Minibinder edits against Serratia enterobactin synthase component D

The target is enterobactin synthase component D from Serratia, possibly one domain of it.

Target sequence: MRRGAGDPRRRRRLDVETQMPAQRAEQLWSGIVNPAEQAWLRQQPLPFSLALTLTFSAKESLFKALYPQVRRYFDFLDAHIVALDPQAQTFTLALLQDLTPQCPAGRRFNGRFTLDGDNVTTFIFF

Starting binder sequence: MSAELRQDVKFLKRIAVPAHAAAGDRSRRARLRRILARLDSGELDESEIEELFEEIKRIRAEA

Here is the predicted structure of the unmutated complex.
């Protein structure tokens, strides 16, 4: 397998999103997180719209990182956020579905995020 | 295109593409194909985003 200049998987492990307005977050959250996640995110020491935007971006980073390996379509609700540390600026996602033998349900993925003005950037390491 | 529109398109594609791949009948596949084509047009507003989201959810529930 050949790699070109710059690793495409690094670009695919990263996502940048503008913080959703609160009204948009209330309209769309059920397509991004399940009800247990939604309740959990509202308890975090962040506004819900920011926490939801972060979770959306984190799941996009994961999907970008995994798509070449998985080659199967999966959606936001096939993973859930299981940890979020605003001070350390880290998060953890876990799969809710078996995607491949290497990516079974329960597999965890760690990432980091940054906040810059209204922008959220997430990054997955693995 | 605006950052919000790009974000909305990503959101809807993430849920529509898997639904299209999983659709077992021709009617649901055709409806989802039209939604995907609409998303590729890049001409969406906030009310259309919500309408398309609800339509995708209805199609999935009909399975």
């Amino acid at each position: 397998m050949r790699r070109g200049a710059g690793d495409p998987r690094r670009r695919r492990r990263l996502d940048v999103e503008t913080q959703m307005p609160a009204q948009r977050a209330e309209q769309l959250w059920s397509g991004i997180v399940n009800p247990a996640e939604q309740a959990w995110l509202r308890q975090q020491p962040l506004p819900f719209s920011l926490a939801l935007t972060l979770t959306f971006s984190a799941k996009e980073s994961l999907f970008k990182a995994l798509y070449p390996q998985v080659r199967r379509y999966f959606d936001f609700l096939d993973a859930h956020i299981v940890a979020l540390d605003p001070q350390a600026q880290t998060f953890t996602l876990a799969l809710l579905q078996d995607l491949t033998p290497q990516c079974p349900a329960g597999r965890r993925f760690n990432g980091r995020f940054t906040l810059d003005g209204d922008n959220v950037t997430t990054f997955i390491f693995f | 295109m605006s950052a919000e529109l790009r974000q909305d398109v990503k959101f809807l594609k993430r849920i529509a593409v898997p639904a299209h791949a999983a659709a077992g009948d021709r009617s649901r596949r055709a409806r989802l194909r039209r939604i995907l084509a609409r998303l590729d047009s890049g001409e969406l507003d906030e009310s259309e985003i919500e309408e398309l989201f609800e339509e995708i959810k209805r199609i999935r529930a009909e399975a």

All structures and binding effects described here come from computer prediction, not from experiments.

Each mutant is compared with the reference, the best design so far, initially the starting binder. The first carries Arg14Ala in helix 1, where the arginine forms a salt bridge with target Glu60 and lies against Phe63 and Phe76. The edit is expected to reduce affinity sharply. No reliable pose emerges, suggesting that this particular design leans on the arginine's contacts.

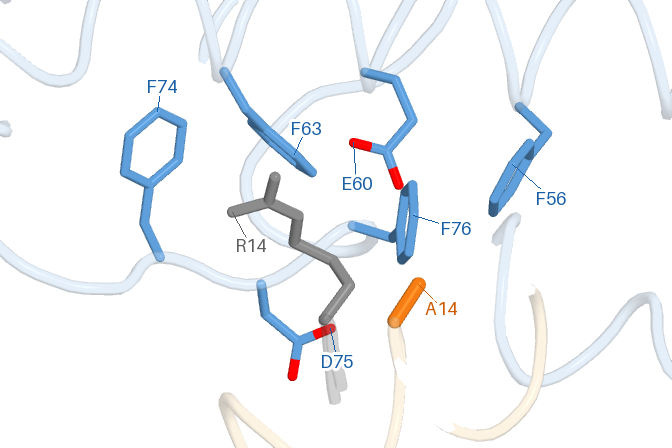
Arg14Ala near target Glu60, Phe63 and Phe76, with the old side chain gray, the new one orange and target residues blue. These views use one predicted model apiece and draw its polar contacts as dashes; a bond that most other predictions lack is treated as absent in the text.

Ala22Ser changes a helix 1 residue with no lasting target contact. The mutant is a poorer predicted binder and cannot be placed with confidence. Contacts do not explain this, though serine's lower helix propensity may matter.

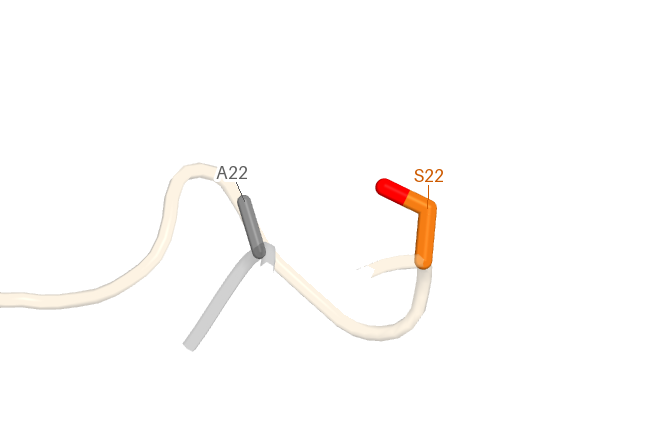
Ala22Ser laid onto the reference pose, with no target residue close enough to draw.

Ala21Phe replaces a small helix 1 side chain resting on target Tyr73. It is expected to reduce affinity. The pose becomes uncertain, perhaps because a ring does not fit where a methyl group did.

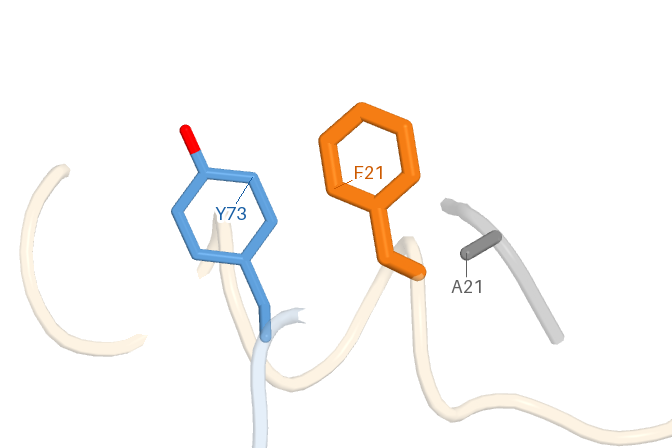
Ala21Phe beside target Tyr73.

At the start of helix 1, Ala3Pro alters a residue that grazes target Thr18. This mutant is a better predicted binder and becomes the reference. Proline also only grazes Thr18, but binder Gln7 now packs against target Glu17, and binder Ile49 against target Arg24. Proline is well tolerated in a helix's first turn and may steady this end.

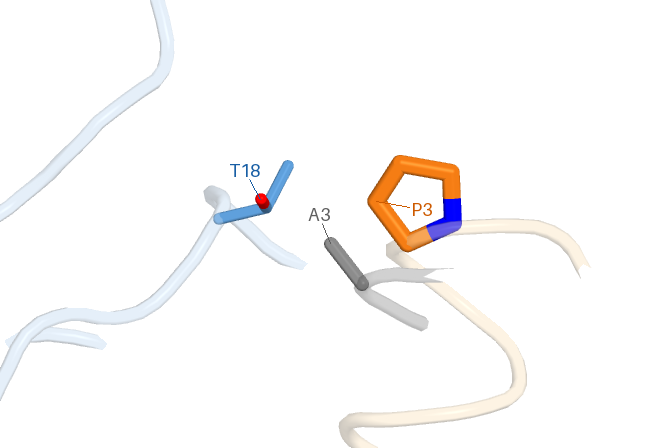
Ala3Pro beside target Thr18.

Asp8Thr removes a helix 1 carboxylate that touches target Arg24 and forms a salt bridge with it. The edit is expected to enhance affinity and is carried forward. Threonine hydrogen-bonds to Arg24, while binder Ile49 and Glu50 lose contacts with target Leu28 and Gln27, respectively. A small neutral group may suit this spot better than a charge that is costly to strip of water.

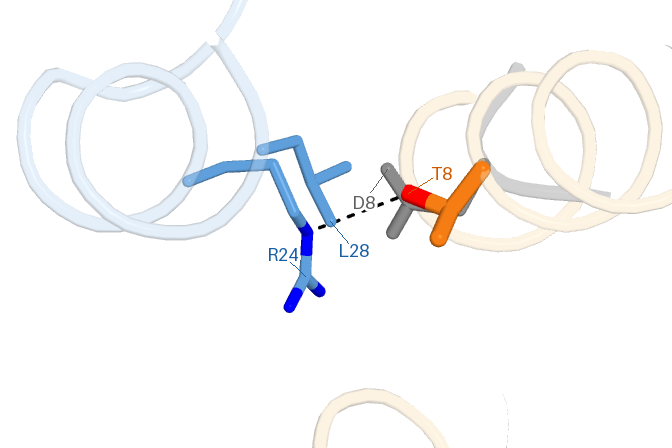
Asp8Thr near target Arg24 and Leu28.

Lys10Glu reverses a helix 1 charge that pairs with target Asp15 and Glu17, touches Glu60 and sits near the like-charged Lys64. The result is a far poorer predicted binder. Glu10 makes no stable contact and the pose shifts, with binder Arg14 taking over the bridges to Asp15 and Glu17. This acidic patch probably repels the glutamate.

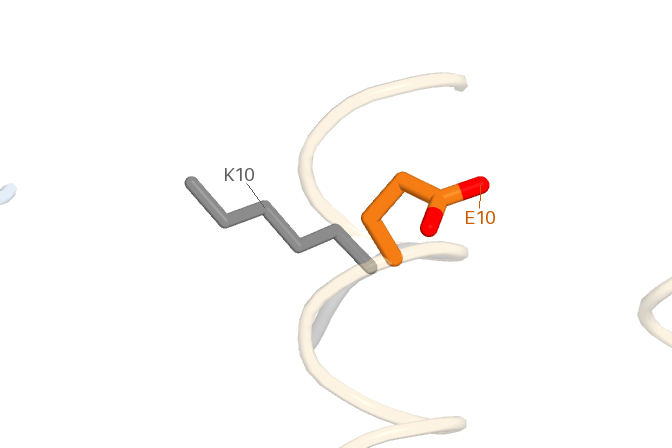
Lys10Glu with the old binder laid onto the new pose and no target residue close enough to draw.

Phe11Ile edits a helix 1 residue nestled among target Leu28, Gly31, Ile32, Phe56 and Phe76. It is expected to enhance affinity, and the mutant becomes the reference. Isoleucine keeps Leu28, Ile32 and Phe56 and adds Met20, while binder Ile15 reaches target Gly31. A smaller, still hydrophobic side chain may let the helix settle more snugly.

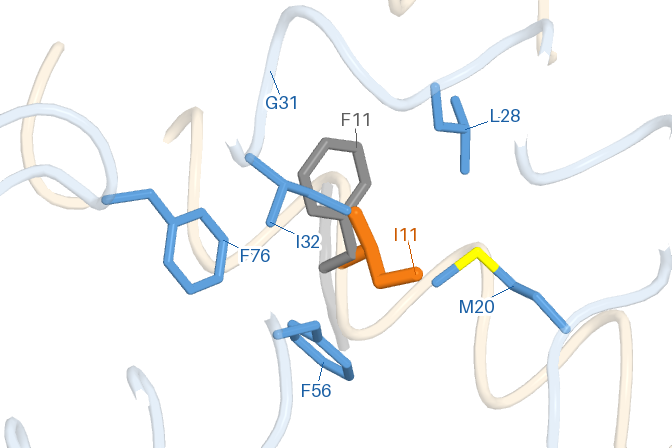
Phe11Ile among target Met20, Leu28, Gly31, Ile32, Phe56 and Phe76.

Next along helix 1 is Leu12Tyr, where the leucine only brushes target Leu28. This mutant is a much poorer predicted binder. Tyrosine packs against Leu28, but binder Phe53 loses target Gly31, so the ring may be crowding helix 3 off its position.

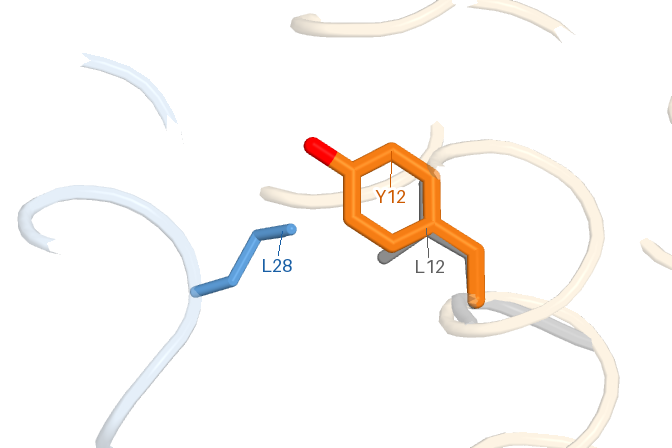
Leu12Tyr beside target Leu28.

Glu4Arg replaces a helix 1 glutamate that rests on target Pro21 and forms a salt bridge with Arg24. Predicted affinity is essentially unchanged, and the reference stays. Arginine keeps the Pro21 contact, and binder Ile49 now touches target Arg24. The lost bridge apparently contributes little here.

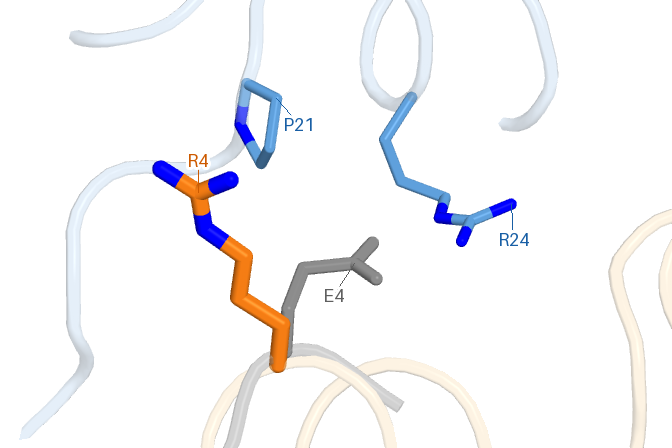
Glu4Arg near target Pro21 and Arg24.

Thr8Glu exchanges the threonine that touches and hydrogen-bonds to target Arg24. It is expected to reduce affinity greatly. Glutamate forms a salt bridge with Arg24 and reaches Leu28, but binder Ile11 loses target Met20 and Leu28. The bridge seems not to repay placing a charge beside the hydrophobic patch.

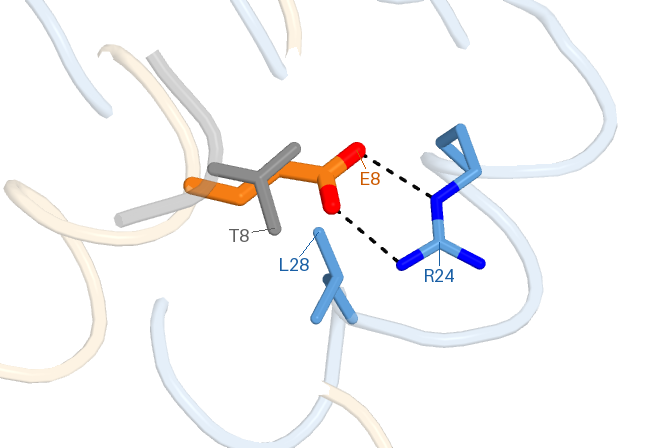
Thr8Glu near target Arg24 and Leu28.

One mutant combines Ile11Asn and Arg14Asn. Ile11 contacts target Met20, Leu28, Ile32 and Phe56, while Arg14 bridges to Glu60 and lies against Phe63 and Phe76. The pair makes a far poorer predicted binder. The pose changes, and neither asparagine holds a contact. Short polar groups probably suit this largely nonpolar surface badly, though the two effects cannot be separated.

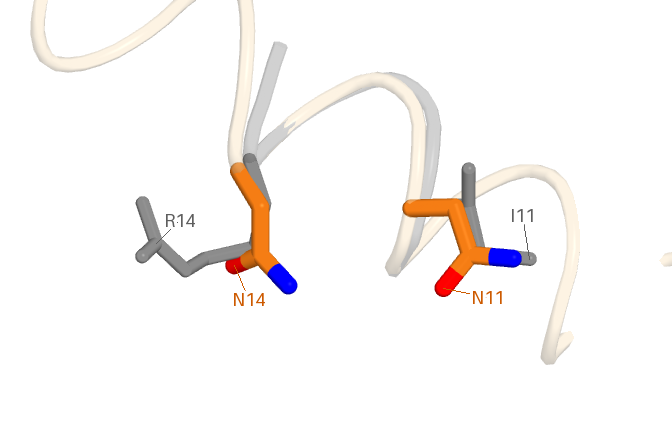
Ile11Asn and Arg14Asn with the old binder laid onto the new pose and no target residue close enough to draw.

In helix 3, Glu50Phe replaces a residue that skims target Gln27. The edit is expected to reduce affinity. The ring lies against target Arg24, Gln27 and Leu28, but binder Ile11 loses Met20 and Leu28. Added bulk at the edge may unseat the central packing.

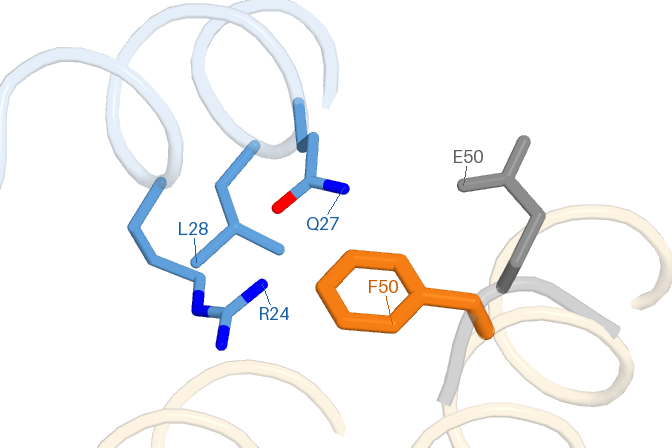
Glu50Phe near target Arg24, Gln27 and Leu28.

Glu50Tyr changes the same glutamate, with its light touch on target Gln27. This too is a poorer predicted binder. Tyrosine hydrogen-bonds to target Arg24 and Gln27 and contacts Leu28, yet binder Ile11 again loses Leu28. Both rings appear to compete with Ile11 for that leucine.

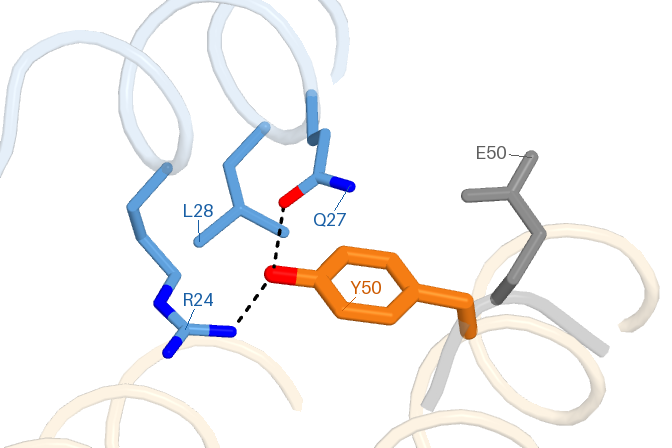
Glu50Tyr near target Arg24, Gln27 and Leu28.

Ile49Leu alters a helix 3 residue in marginal contact with target Arg24 and Gln27. The mutant is about as good a predicted binder as the reference and is not kept. Leucine makes no persistent contact, consistent with a peripheral position.

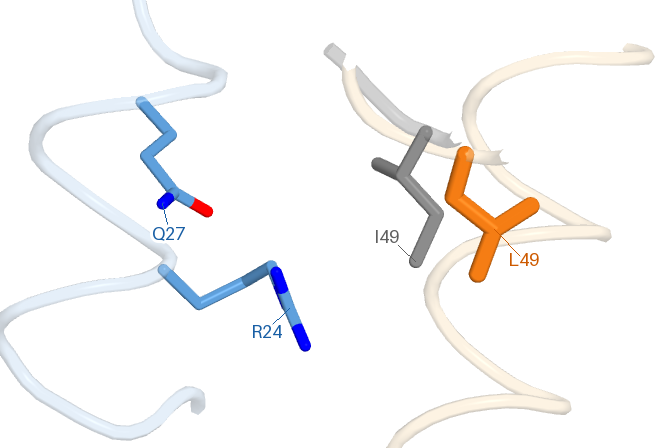
Ile49Leu near target Arg24 and Gln27.

Ala19Val enlarges a helix 1 residue that has no regular contact with the target. It is expected to enhance affinity, giving a new reference. Valine just reaches target Asp75. Binder Lys57 gains a hydrogen bond to target Ser30 and binder Arg60 meets target Leu77, while binder Gln7 and Lys10 give up some contacts. The benefit may be indirect, through better seating of helix 3.

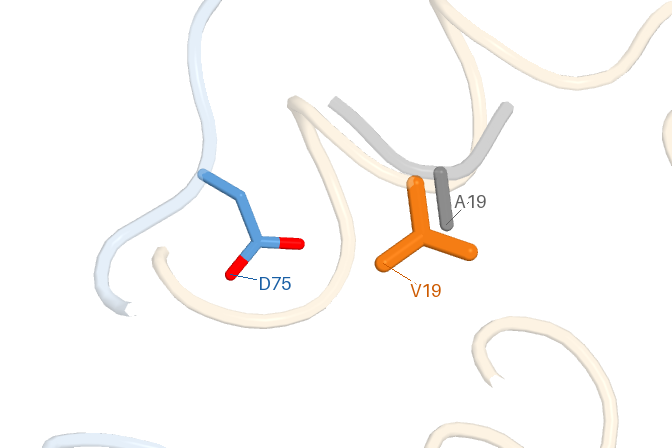
Ala19Val beside target Asp75.

Thr8Asp restores the starting residue in place of the threonine hydrogen-bonded to target Arg24. A large reduction in affinity is expected. Aspartate regains its salt bridge with Arg24, but binder Glu4 loses its own. The two acids may compete for one arginine, and every comparison at position 8 favors the neutral residue.

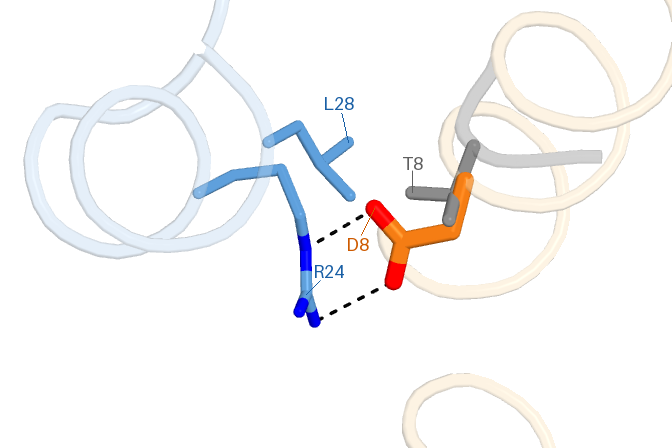
Thr8Asp near target Arg24 and Leu28.

Arg14Ala and Glu50Lys are next made together. Arg14 now lies against target Phe56 and Phe76 and bridges to Glu60, while Glu50 skims Gln27. The double mutant is a better predicted binder and becomes the reference. Ala14 still contacts both phenylalanines, Lys50 hardly touches Gln27, and binder Lys57 and Arg60 add packing with target Ser30 and Asp75, respectively. Neither edit can be credited alone. Arg14Ala was very costly in the starting design, so the intervening edits or Lys50 may have made the arginine dispensable.

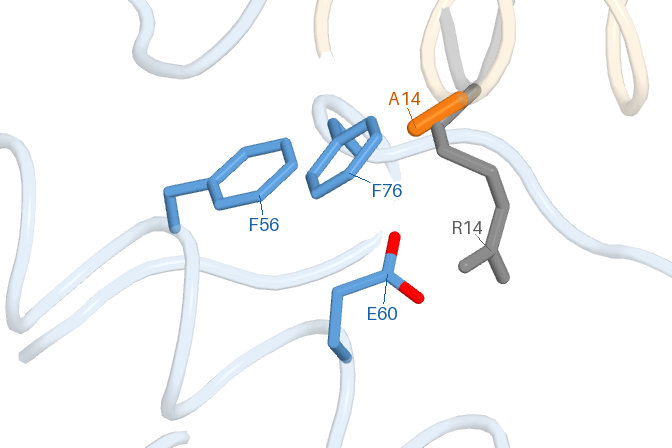
Arg14Ala near target Phe56, Glu60 and Phe76.

Ile15Leu reshapes a helix 1 side chain lying against target Gly31 and Phe76. The edit is expected to reduce affinity. Leucine keeps both contacts, but binder Ala21 loses target Tyr73 and binder Lys57 stops packing against target Ser30. The different branching may nudge both helices out of place.

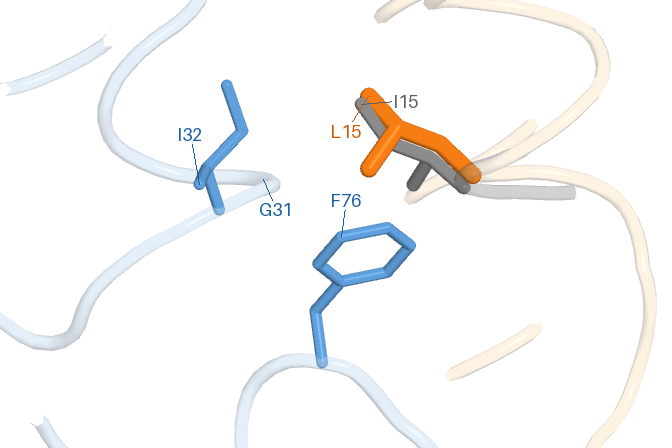
Ile15Leu near target Gly31, Ile32 and Phe76.

The best design overall carries Ala3Pro, Asp8Thr, Phe11Ile, Arg14Ala, Ala19Val and Glu50Lys. It is a far better predicted binder than the starting design, with a confidently modelled interface.

Final binder sequence: MSPELRQTVKILKAIAVPVHAAAGDRSRRARLRRILARLDSGELDESEIKELFEEIKRIRAEA

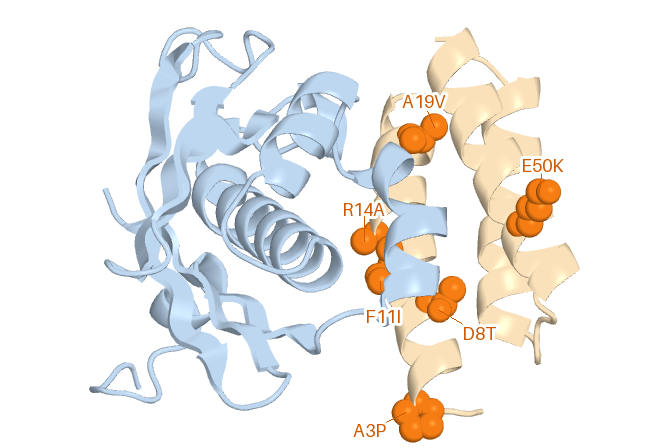
The final complex, with the target pale blue, the binder pale orange and side chains that differ from the start as orange spheres.

The predictions favor compact hydrophobic side chains along the middle of helix 1. Binder Ile11 covers target Met20, Leu28 and Phe56, and Ile15, preferred over leucine, covers Gly31 and Phe76. Binder Val17, Pro18 and a small Ala21 meet the target loop bearing Tyr73 and Phe74. Alanine suffices at binder position 14, but only in the later background with Lys50. Pro3 and Val19 are favored despite little direct contact.

Around this core, the predictions favor a positive residue at binder position 10 facing target Glu17, and a neutral threonine at position 8 facing target Arg24. In helix 3, binder Phe53 rests on target Leu28 and Gly31, Lys57 bonds to Ser30 and Arg60 pairs with Asp75, although none of these was varied. They disfavor acids at binder positions 8 and 10, aromatic rings at 12, 21 and 50, serine at 22, and asparagines at 11 and 14 together. Extra contacts at the rim tend not to pay when they loosen the hydrophobic center.